# A nanobody against the SecDF P1 head subdomain

The target is a protein containing a SecDF P1 head subdomain, from an unclassified Curtobacterium, and the sequence may cover just one of its domains. The site is a patch of strands bordered by loops.

Target sequence: MKGPRFTRLAAAAGLVAVLTGCATQAPPADGPAMKSLQLRAVVSEVEEACTAPPVTTDVAASACDQDGATTYRLAKSLGSITPTSAHLSDGEGAGGSIVLQLDRTDSDVLASATRETIDERMAILLDGRVISAPQVMEPLTGGEVTLAFGSSAEAREVDDRLRATTSEDSR

Starting binder, a 116-residue nanobody: QVQLVESGGGLVQPGGRLRLSCAASGFTFGYTLLQWYRQSPGTERELVAAIMDPNGKPDYGDSVKGRFTISRDNAKTTVYLEMNSLKPEDTATYYCSAIAFLRKYWGRGTQVTVSS

Modelled complex:
């Protein structure tokens, strides 16, 4: 004789929903894994204390170098590039450089910007400040860019800033 | 075209001296990092010395500090490495390098051999 139907009531004790420590998954993403570099023609430069604010627009502007010892007067933006990778040079202690890799799109931006600045200087801006202002002799059409700095400490600082983001680990 | 040509390598006894030269062509000055590297067989390439144009101070790897001096002559577009108190451990191919126009350039190297 079979026993029919008893429904099991599992009394699930209601769990206190504690809102502290909500595990919402991703922090807001504000940008790419690396920071962008803005490209501009140099109109002039003066070696004196710089009071210009960081550049935040695409129009012609004044900008400081990294330590505020040089004031640049810059033409309008020629575009921006975002490296896919950056690596400090493999030497120790003696000067410094950063090797950047670019995708095809940003390689084309750089090639266009360097084509427009042949026989002039092109400023490269990070966080609205000039980190490099090389003379341009030919269009750069490869996907690799090498930035030179006067010290390994300076190169390391720029490399760290390139990897800094507000919403993402740089690894 | 950018070219770097090293000269001044050779055979020298321990305690001796050599002066390496690197003649650059296709360069104008401005934001150029000039470097000397060396490499012995079976080792990784080692950065030896660097100097930044226009206002950079010379800098050196720890193994050569106090014995080697980097300098340049901007009028001749030439960088030098004065090597004093040479040791057998300094035996290597020495390469000149330049970072200019957002690119790195290499010379072909010159051999330095330090032995009795």
């Amino acid at each position: 004789m079979k026993g029919p139907r008893f429904t099991r009531l599992a009394a699930a004790a209601g769990l206190v929903a504690v809102l502290t420590g909500c595990a919402t998954q991703a922090p807001p993403a504000d940008g790419p894994a690396m920071k962008s570099l803005q490209l501009r023609a140099v109109v002039s430069e003066v070696e004196e204390a710089c009071t210009a604010p960081p550049v935040t627009t695409d129009v012609a502007a004044s900008a400081c170098d990294q330590d505020g010892a040089t004031t640049y007067r810059l033409a309008k933006s020629l575009g921006s590039i975002t490296p896919t990778s950056a690596h400090l040079s493999d030497g120790e202690g003696a000067g410094g450089s950063i090797v950047l890799q670019l995708d095809r799109t940003d390689s084309d931006v750089l090639a266009s910007a360097t084509r427009e600045t042949i026989d002039e200087r092109m400023a490269i801006l990070l966080d609205g400040r000039v980190i490099s202002a090389p003379q341009v002799m030919e269009p750069l059409t490869g996907g690799e860019v090498t930035l030179a700095f006067g010290s390994s400490a300076e190169a390391r600082e720029v490399d760290d800033r390139l990897r800094a983001t507000t919403s993402e680990d740089s690894r | 075209q950018v070219q770097l040509v090293e000269s001044g390598g050779g055979l020298v006894q321990p305690g001796g001296r050599l002066r390496l030269s690197c003649a650059a062509s296709g360069f104008t000055f401005g934001y150029t990092l000039l470097q000397w590297y060396r490499q012995s067989p079976g080792t990784e390439r080692e950065l030896v010395a660097a100097i930044m144009d226009p206002n950079g101070k010379p800098d050196y790897g720890d193994s050569v500090k106090g014995r080697f001096t980097i300098s340049r002559d901007n009028a001749k577009t030439t960088v030098y490495l004065e090597m004093n108190s040479l040791k057998p451990e300094d035996t290597a191919t020495y390469y000149c390098s330049a970072i200019a126009f957002l690119r790195k350039y290499w010379g072909r190297g010159t051999q330095v051999t330090v032995s009795s």

All structures and binding outcomes here are computed predictions, and none is measured in an assay. Residues are numbered sequentially along each chain, not by an antibody scheme.

At the start, the binder's CDR3 places L102 among the target's hydrophobic I124, P134, L140 and V145, with a backbone hydrogen bond to target T146. Binder F101 rests against target Q135 and M137, and binder R103 forms a salt bridge with target E138. Binder L33, M52 and I99 surround target A148, while binder L47, A50 and D59 meet target A94. Mutations always refer to the binder.

## CDR3 and the hydrophobic patch

The L102I variant is set against the starting design, and its predicted binding is inferior. Isoleucine still touches target P134, L140 and V145, but loses I124 and the backbone hydrogen bond to T146. Its branch lies closer to the main chain than leucine's, which may hinder that backbone pairing.

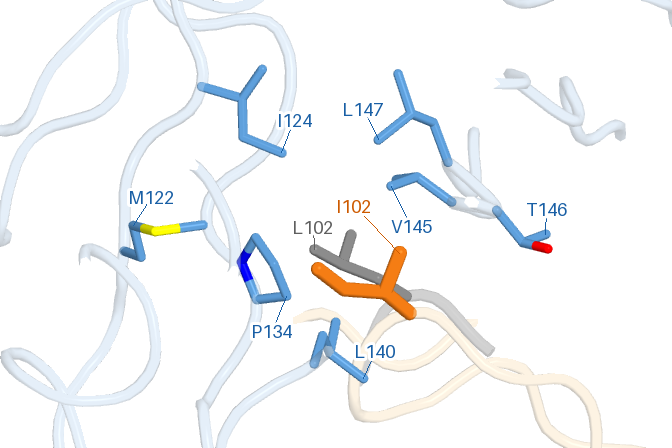
L102I, with the old side chain in gray, the new one in orange and target residues, including I124, V145 and T146, in blue. Throughout, dashed lines are the polar contacts of just the one model drawn; some don't hold up in repeat predictions, and the text doesn't count them.

The binder with L33F and L102R is predicted to underperform the starting design by a wide margin. It has no reliable placement on the target, so its contacts are unknown. A charge in the hydrophobic patch and a bulky ring against target A148 are both plausible causes.

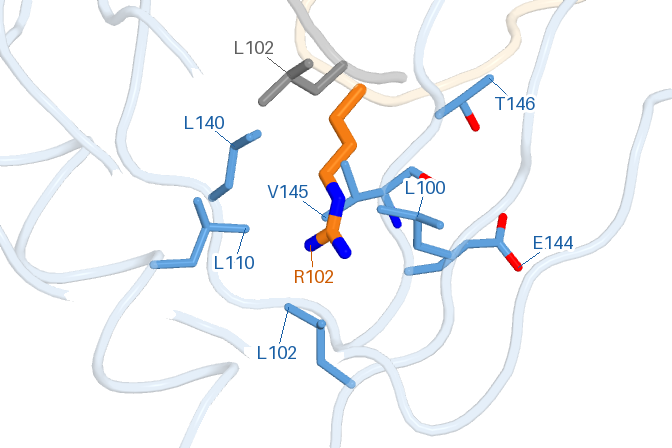
L102R laid onto the earlier design's pose, with target L140, E144, V145 and T146.

## The CDR2 edge

With D59E, predicted binding improves over the starting design. Aspartate touches only target A94. Glutamate, one carbon longer, also reaches target S151 and S152 and hydrogen-bonds to both the side chain and backbone of S152. That reach probably outweighs the contacts lost elsewhere, binder T28 with target Q135 and binder A50 with target A94. This variant becomes the best design so far.

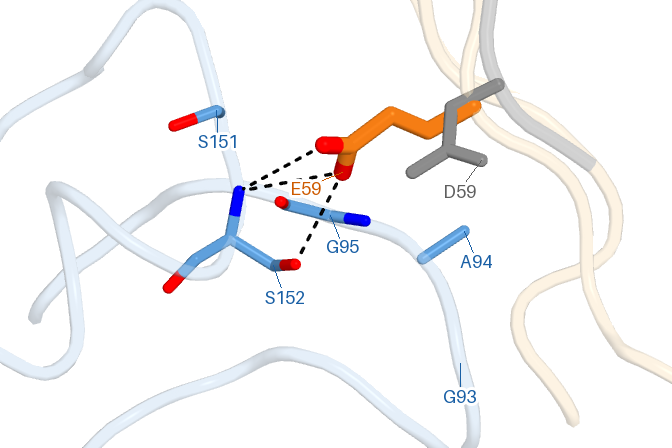
D59E with target A94, S151 and S152.

## The CDR1 and CDR3 flanks

F101V is predicted to reduce affinity compared with the best design so far. Both side chains touch target M137, and the variant even regains the hydrogen bond from binder T28 to target Q135. The contacts do not explain the loss, although valine may cover the methionine less fully than a ring does.

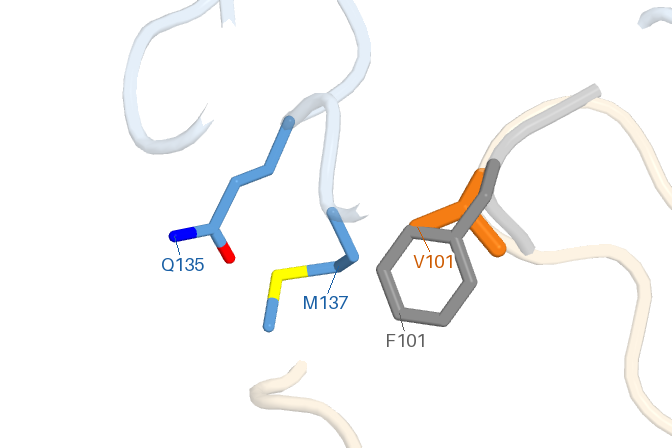
F101V with target Q135 and M137.

After L33M, the binder is expected to lose affinity relative to the best design so far. Methionine meets the same target residues as leucine, G96 and A148, and binder V2 and F27 gain contact with target M137. Again the contacts offer no explanation. A more flexible side chain may cost more to hold in place.

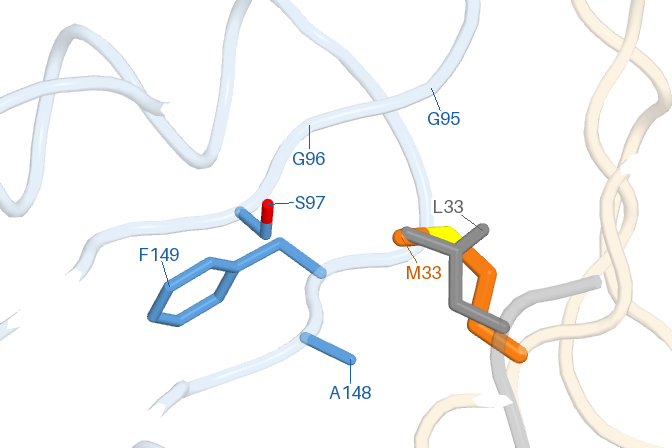
L33M with target G96, A148 and F149.

The variant with I99S and R103W is far inferior to the best design so far in predicted binding. It does not dock convincingly. Serine removes much of the hydrophobic bulk that lay against target T146 and A148, and tryptophan cannot form the salt bridge to target E138. Either change could be responsible.

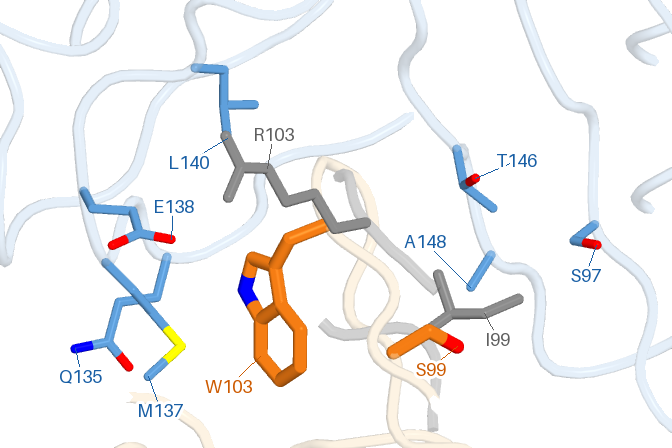
R103W and I99S with target E138, L140, T146 and A148.

The binder with L33M and Y105K is predicted to underperform the best design so far. M33 now adds target F149 to G96 and A148, while neither residue at binder position 105 makes steady contact. L33M also loses on its own, so it may account for this result.

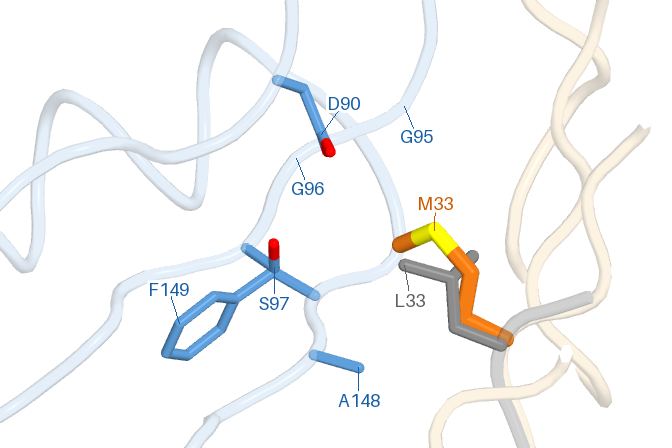
L33M with target G96, S97, A148 and F149.

## CDR2 and its neighboring loops

With E59D and F101L, predicted binding deteriorates relative to the best design so far. Aspartate falls back to target A94 alone, giving up S151 and the hydrogen bonds to S152. L101 keeps target M137 and adds Q135, while binder Y31 shifts from target R121 toward S132 and A133. Undoing the earlier gain at position 59 is a likely cause, but the effect of F101L cannot be separated.

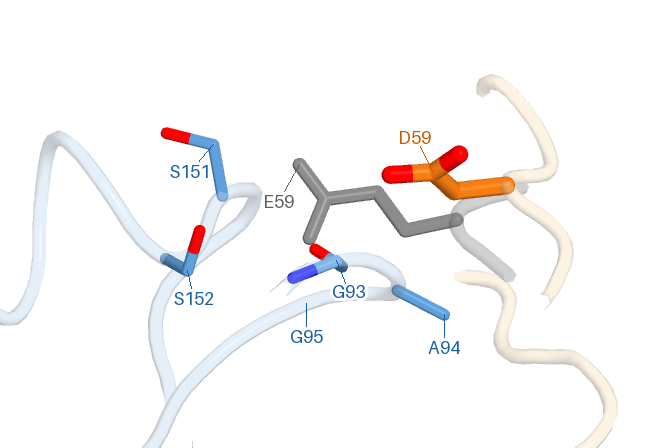
E59D with target A94, S151 and S152.

L33I with E59K is predicted to reduce affinity sharply compared with the best design so far. The complex is too uncertain to assign contacts. Lysine cannot accept hydrogen bonds from target S152 as glutamate does, and isoleucine changes the shape presented to target G96 and A148, so both are suspects.

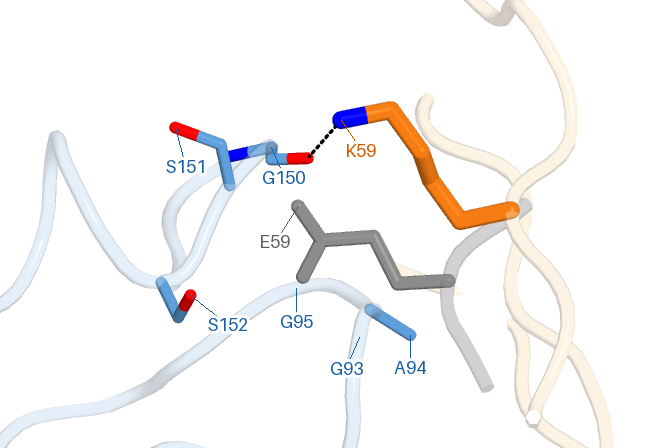
E59K with target A94, G150, S151 and S152.

## Across the three loops

After G26S and L102I, the binder shows a large predicted loss in affinity relative to the best design so far. Binder position 26 has no steady target contact before or after. I102 keeps its hydrophobic neighbors but again lacks the backbone hydrogen bond to target T146. That fits the single mutation's result, though it may not explain the larger drop here.

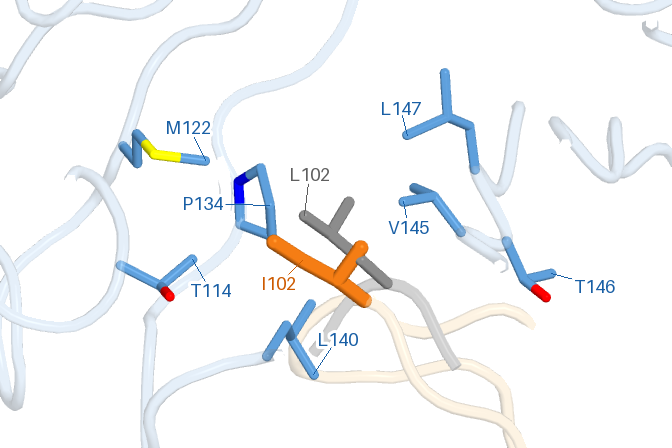
L102I with target P134, L140, V145 and T146.

The variant with A50S and F101Y is indistinguishable from the best design so far in predicted binding. Where alanine only grazes target G95, serine hydrogen-bonds to its backbone. Y101 keeps target M137 and adds Q135, while binder L33 loses target G96. The changes may be individually neutral or may cancel, and the variant is not kept.

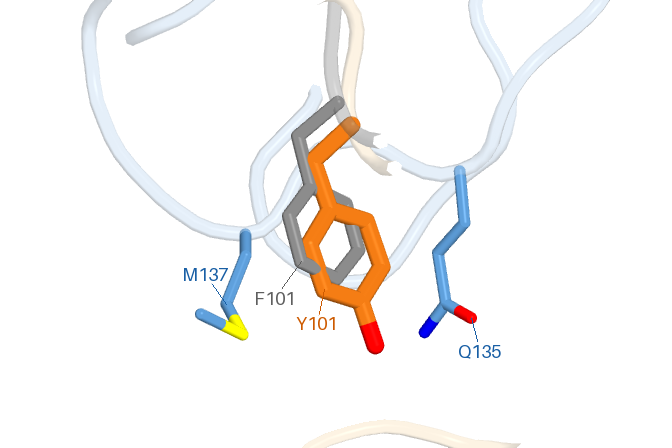
F101Y with target Q135 and M137.

The binder with A50S and L102Y is predicted to outbind the best design so far. S50 again bonds to the backbone of target G95. Y102 retains leucine's contacts and the backbone bond to target T146, extends to target M122, I124, S132, V136 and L147, and hydrogen-bonds to the backbones of M122 and S132. Tyrosine appears to suit this pocket because its ring fills the hydrophobic space while its hydroxyl finds polar partners. It is the likelier source of the gain, but neither mutation is tested alone. Both are carried forward in the new best design so far.

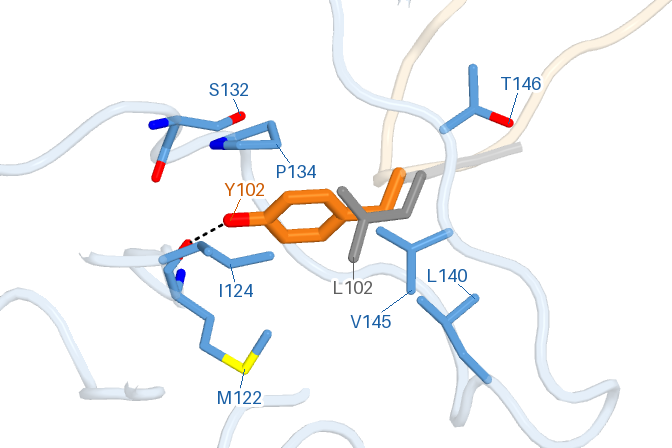
L102Y with target M122, I124, S132, P134 and T146.

## The CDR3 pocket and its surroundings

With L33T and Y102N, predicted binding deteriorates steeply relative to the best design so far. No trustworthy binding geometry emerges. Both mutations put smaller, more polar side chains against largely nonpolar surfaces, and asparagine is probably too short to reach the backbones of target M122 and S132.

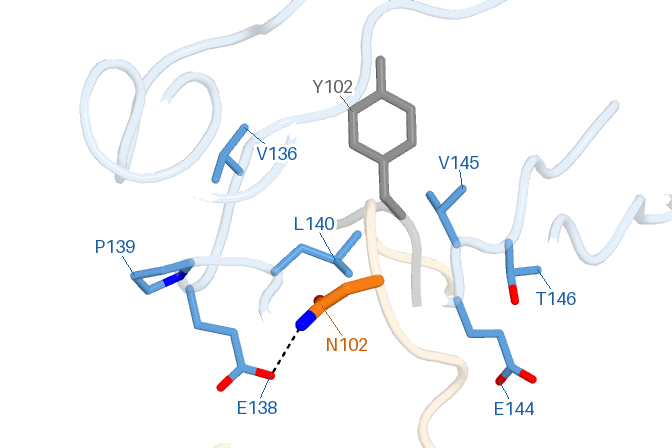
Y102N with target V136, L140, V145 and T146.

G56T with Y102K is predicted to reduce affinity greatly compared with the best design so far. Its position on the target is unresolved. Lysine would bring a charge into the hydrophobic pocket. Binder G56 makes no steady target contact, but replacing a glycine can strain a loop, so that mutation may also contribute.

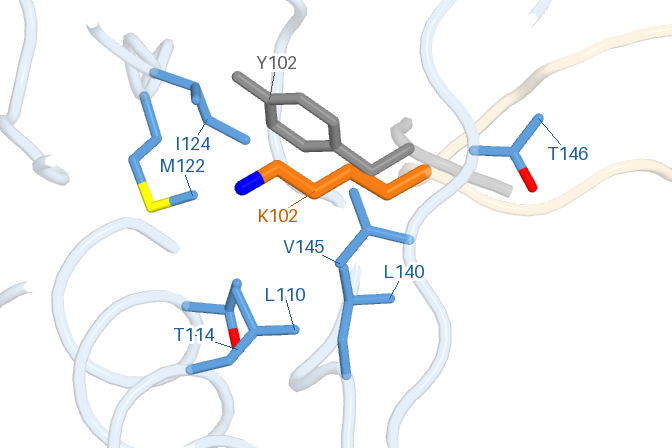
Y102K laid onto the earlier design's pose, with target M122, I124, L140 and V145.

After I99L and Y102M, the binder is expected to have much lower affinity than the best design so far. L99 keeps target T146 and A148 and adds L147. M102 preserves the backbone bond to target T146, but loses I124, S132, V136 and the hydrogen bonds to M122 and S132. This suggests that hydrophobicity alone cannot replace tyrosine, although I99L may share the cost.

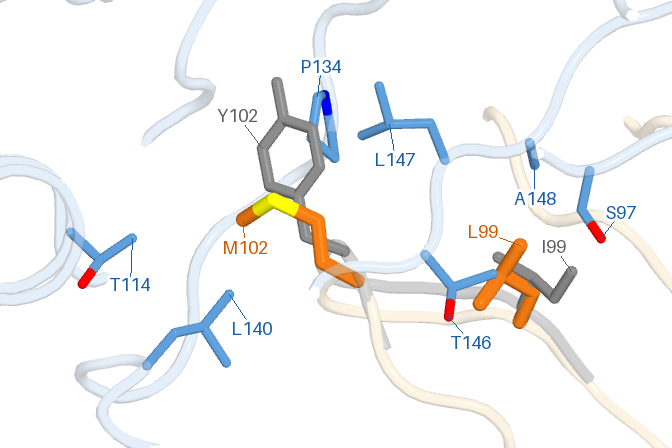
Y102M and I99L with target P134, L140, T146, L147 and A148.

## The CDR2 contact with the target's loops

The E59L variant is inferior to the best design so far in predicted binding. Leucine still touches target A94 and S151, but loses the hydrogen bonds that glutamate makes in this design to S152 and the G95 backbone. Binder Y102 also loses target V136. Together with the aspartate results, this suggests that position 59 needs both reach and a hydrogen-bonding tip.

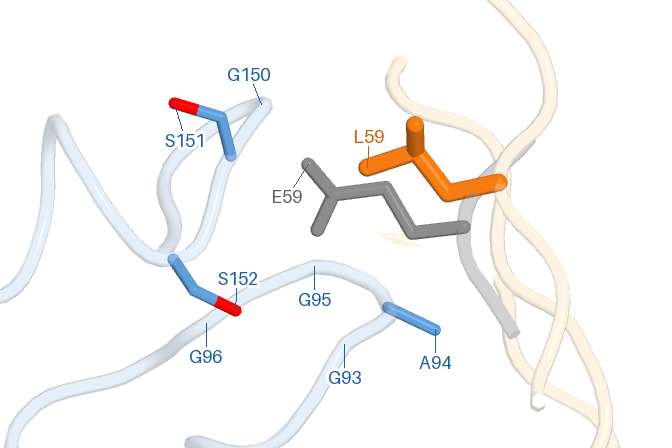
E59L with target A94, G95, S151 and S152.

## What this target wants from a binder

The overall best design carries A50S, D59E and L102Y. Its predicted binding is far better than that of the starting design, and the modelled interface is moderately confident.

Final sequence: QVQLVESGGGLVQPGGRLRLSCAASGFTFGYTLLQWYRQSPGTERELVASIMDPNGKPEYGDSVKGRFTISRDNAKTTVYLEMNSLKPEDTATYYCSAIAFYRKYWGRGTQVTVSS

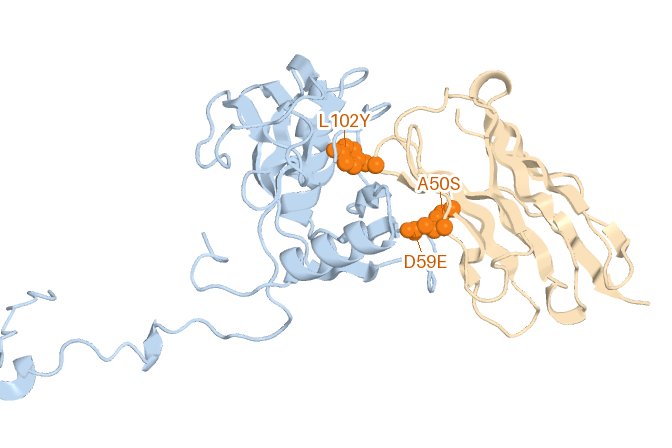
The whole final complex, with the target in pale blue, the binder in pale orange and the side chains that differ from the start as orange spheres.

The predictions favor two anchors. One is tyrosine at binder position 102, filling the pocket around target I124, P134, L140 and V145 and hydrogen-bonding to the backbones of M122, S132 and T146. The other is glutamate at binder position 59, long enough to bond to target S152. Serine at binder position 50 adds a bond to target G95, though its own benefit is unproven.

Around these anchors, the predictions favor keeping binder L33 and I99 against target A148, an aromatic ring at binder position 101 over target M137, and binder R103 paired with target E138. Binder Y31, L47 and M52 also make contact but are never varied.

The predictions argue against isoleucine at binder position 102, valine at 101, methionine at 33, and aspartate or leucine at 59. Lysine, arginine, asparagine or methionine at 102, lysine at 59, and replacements for I99 or R103 also look risky, though each appears only alongside another mutation.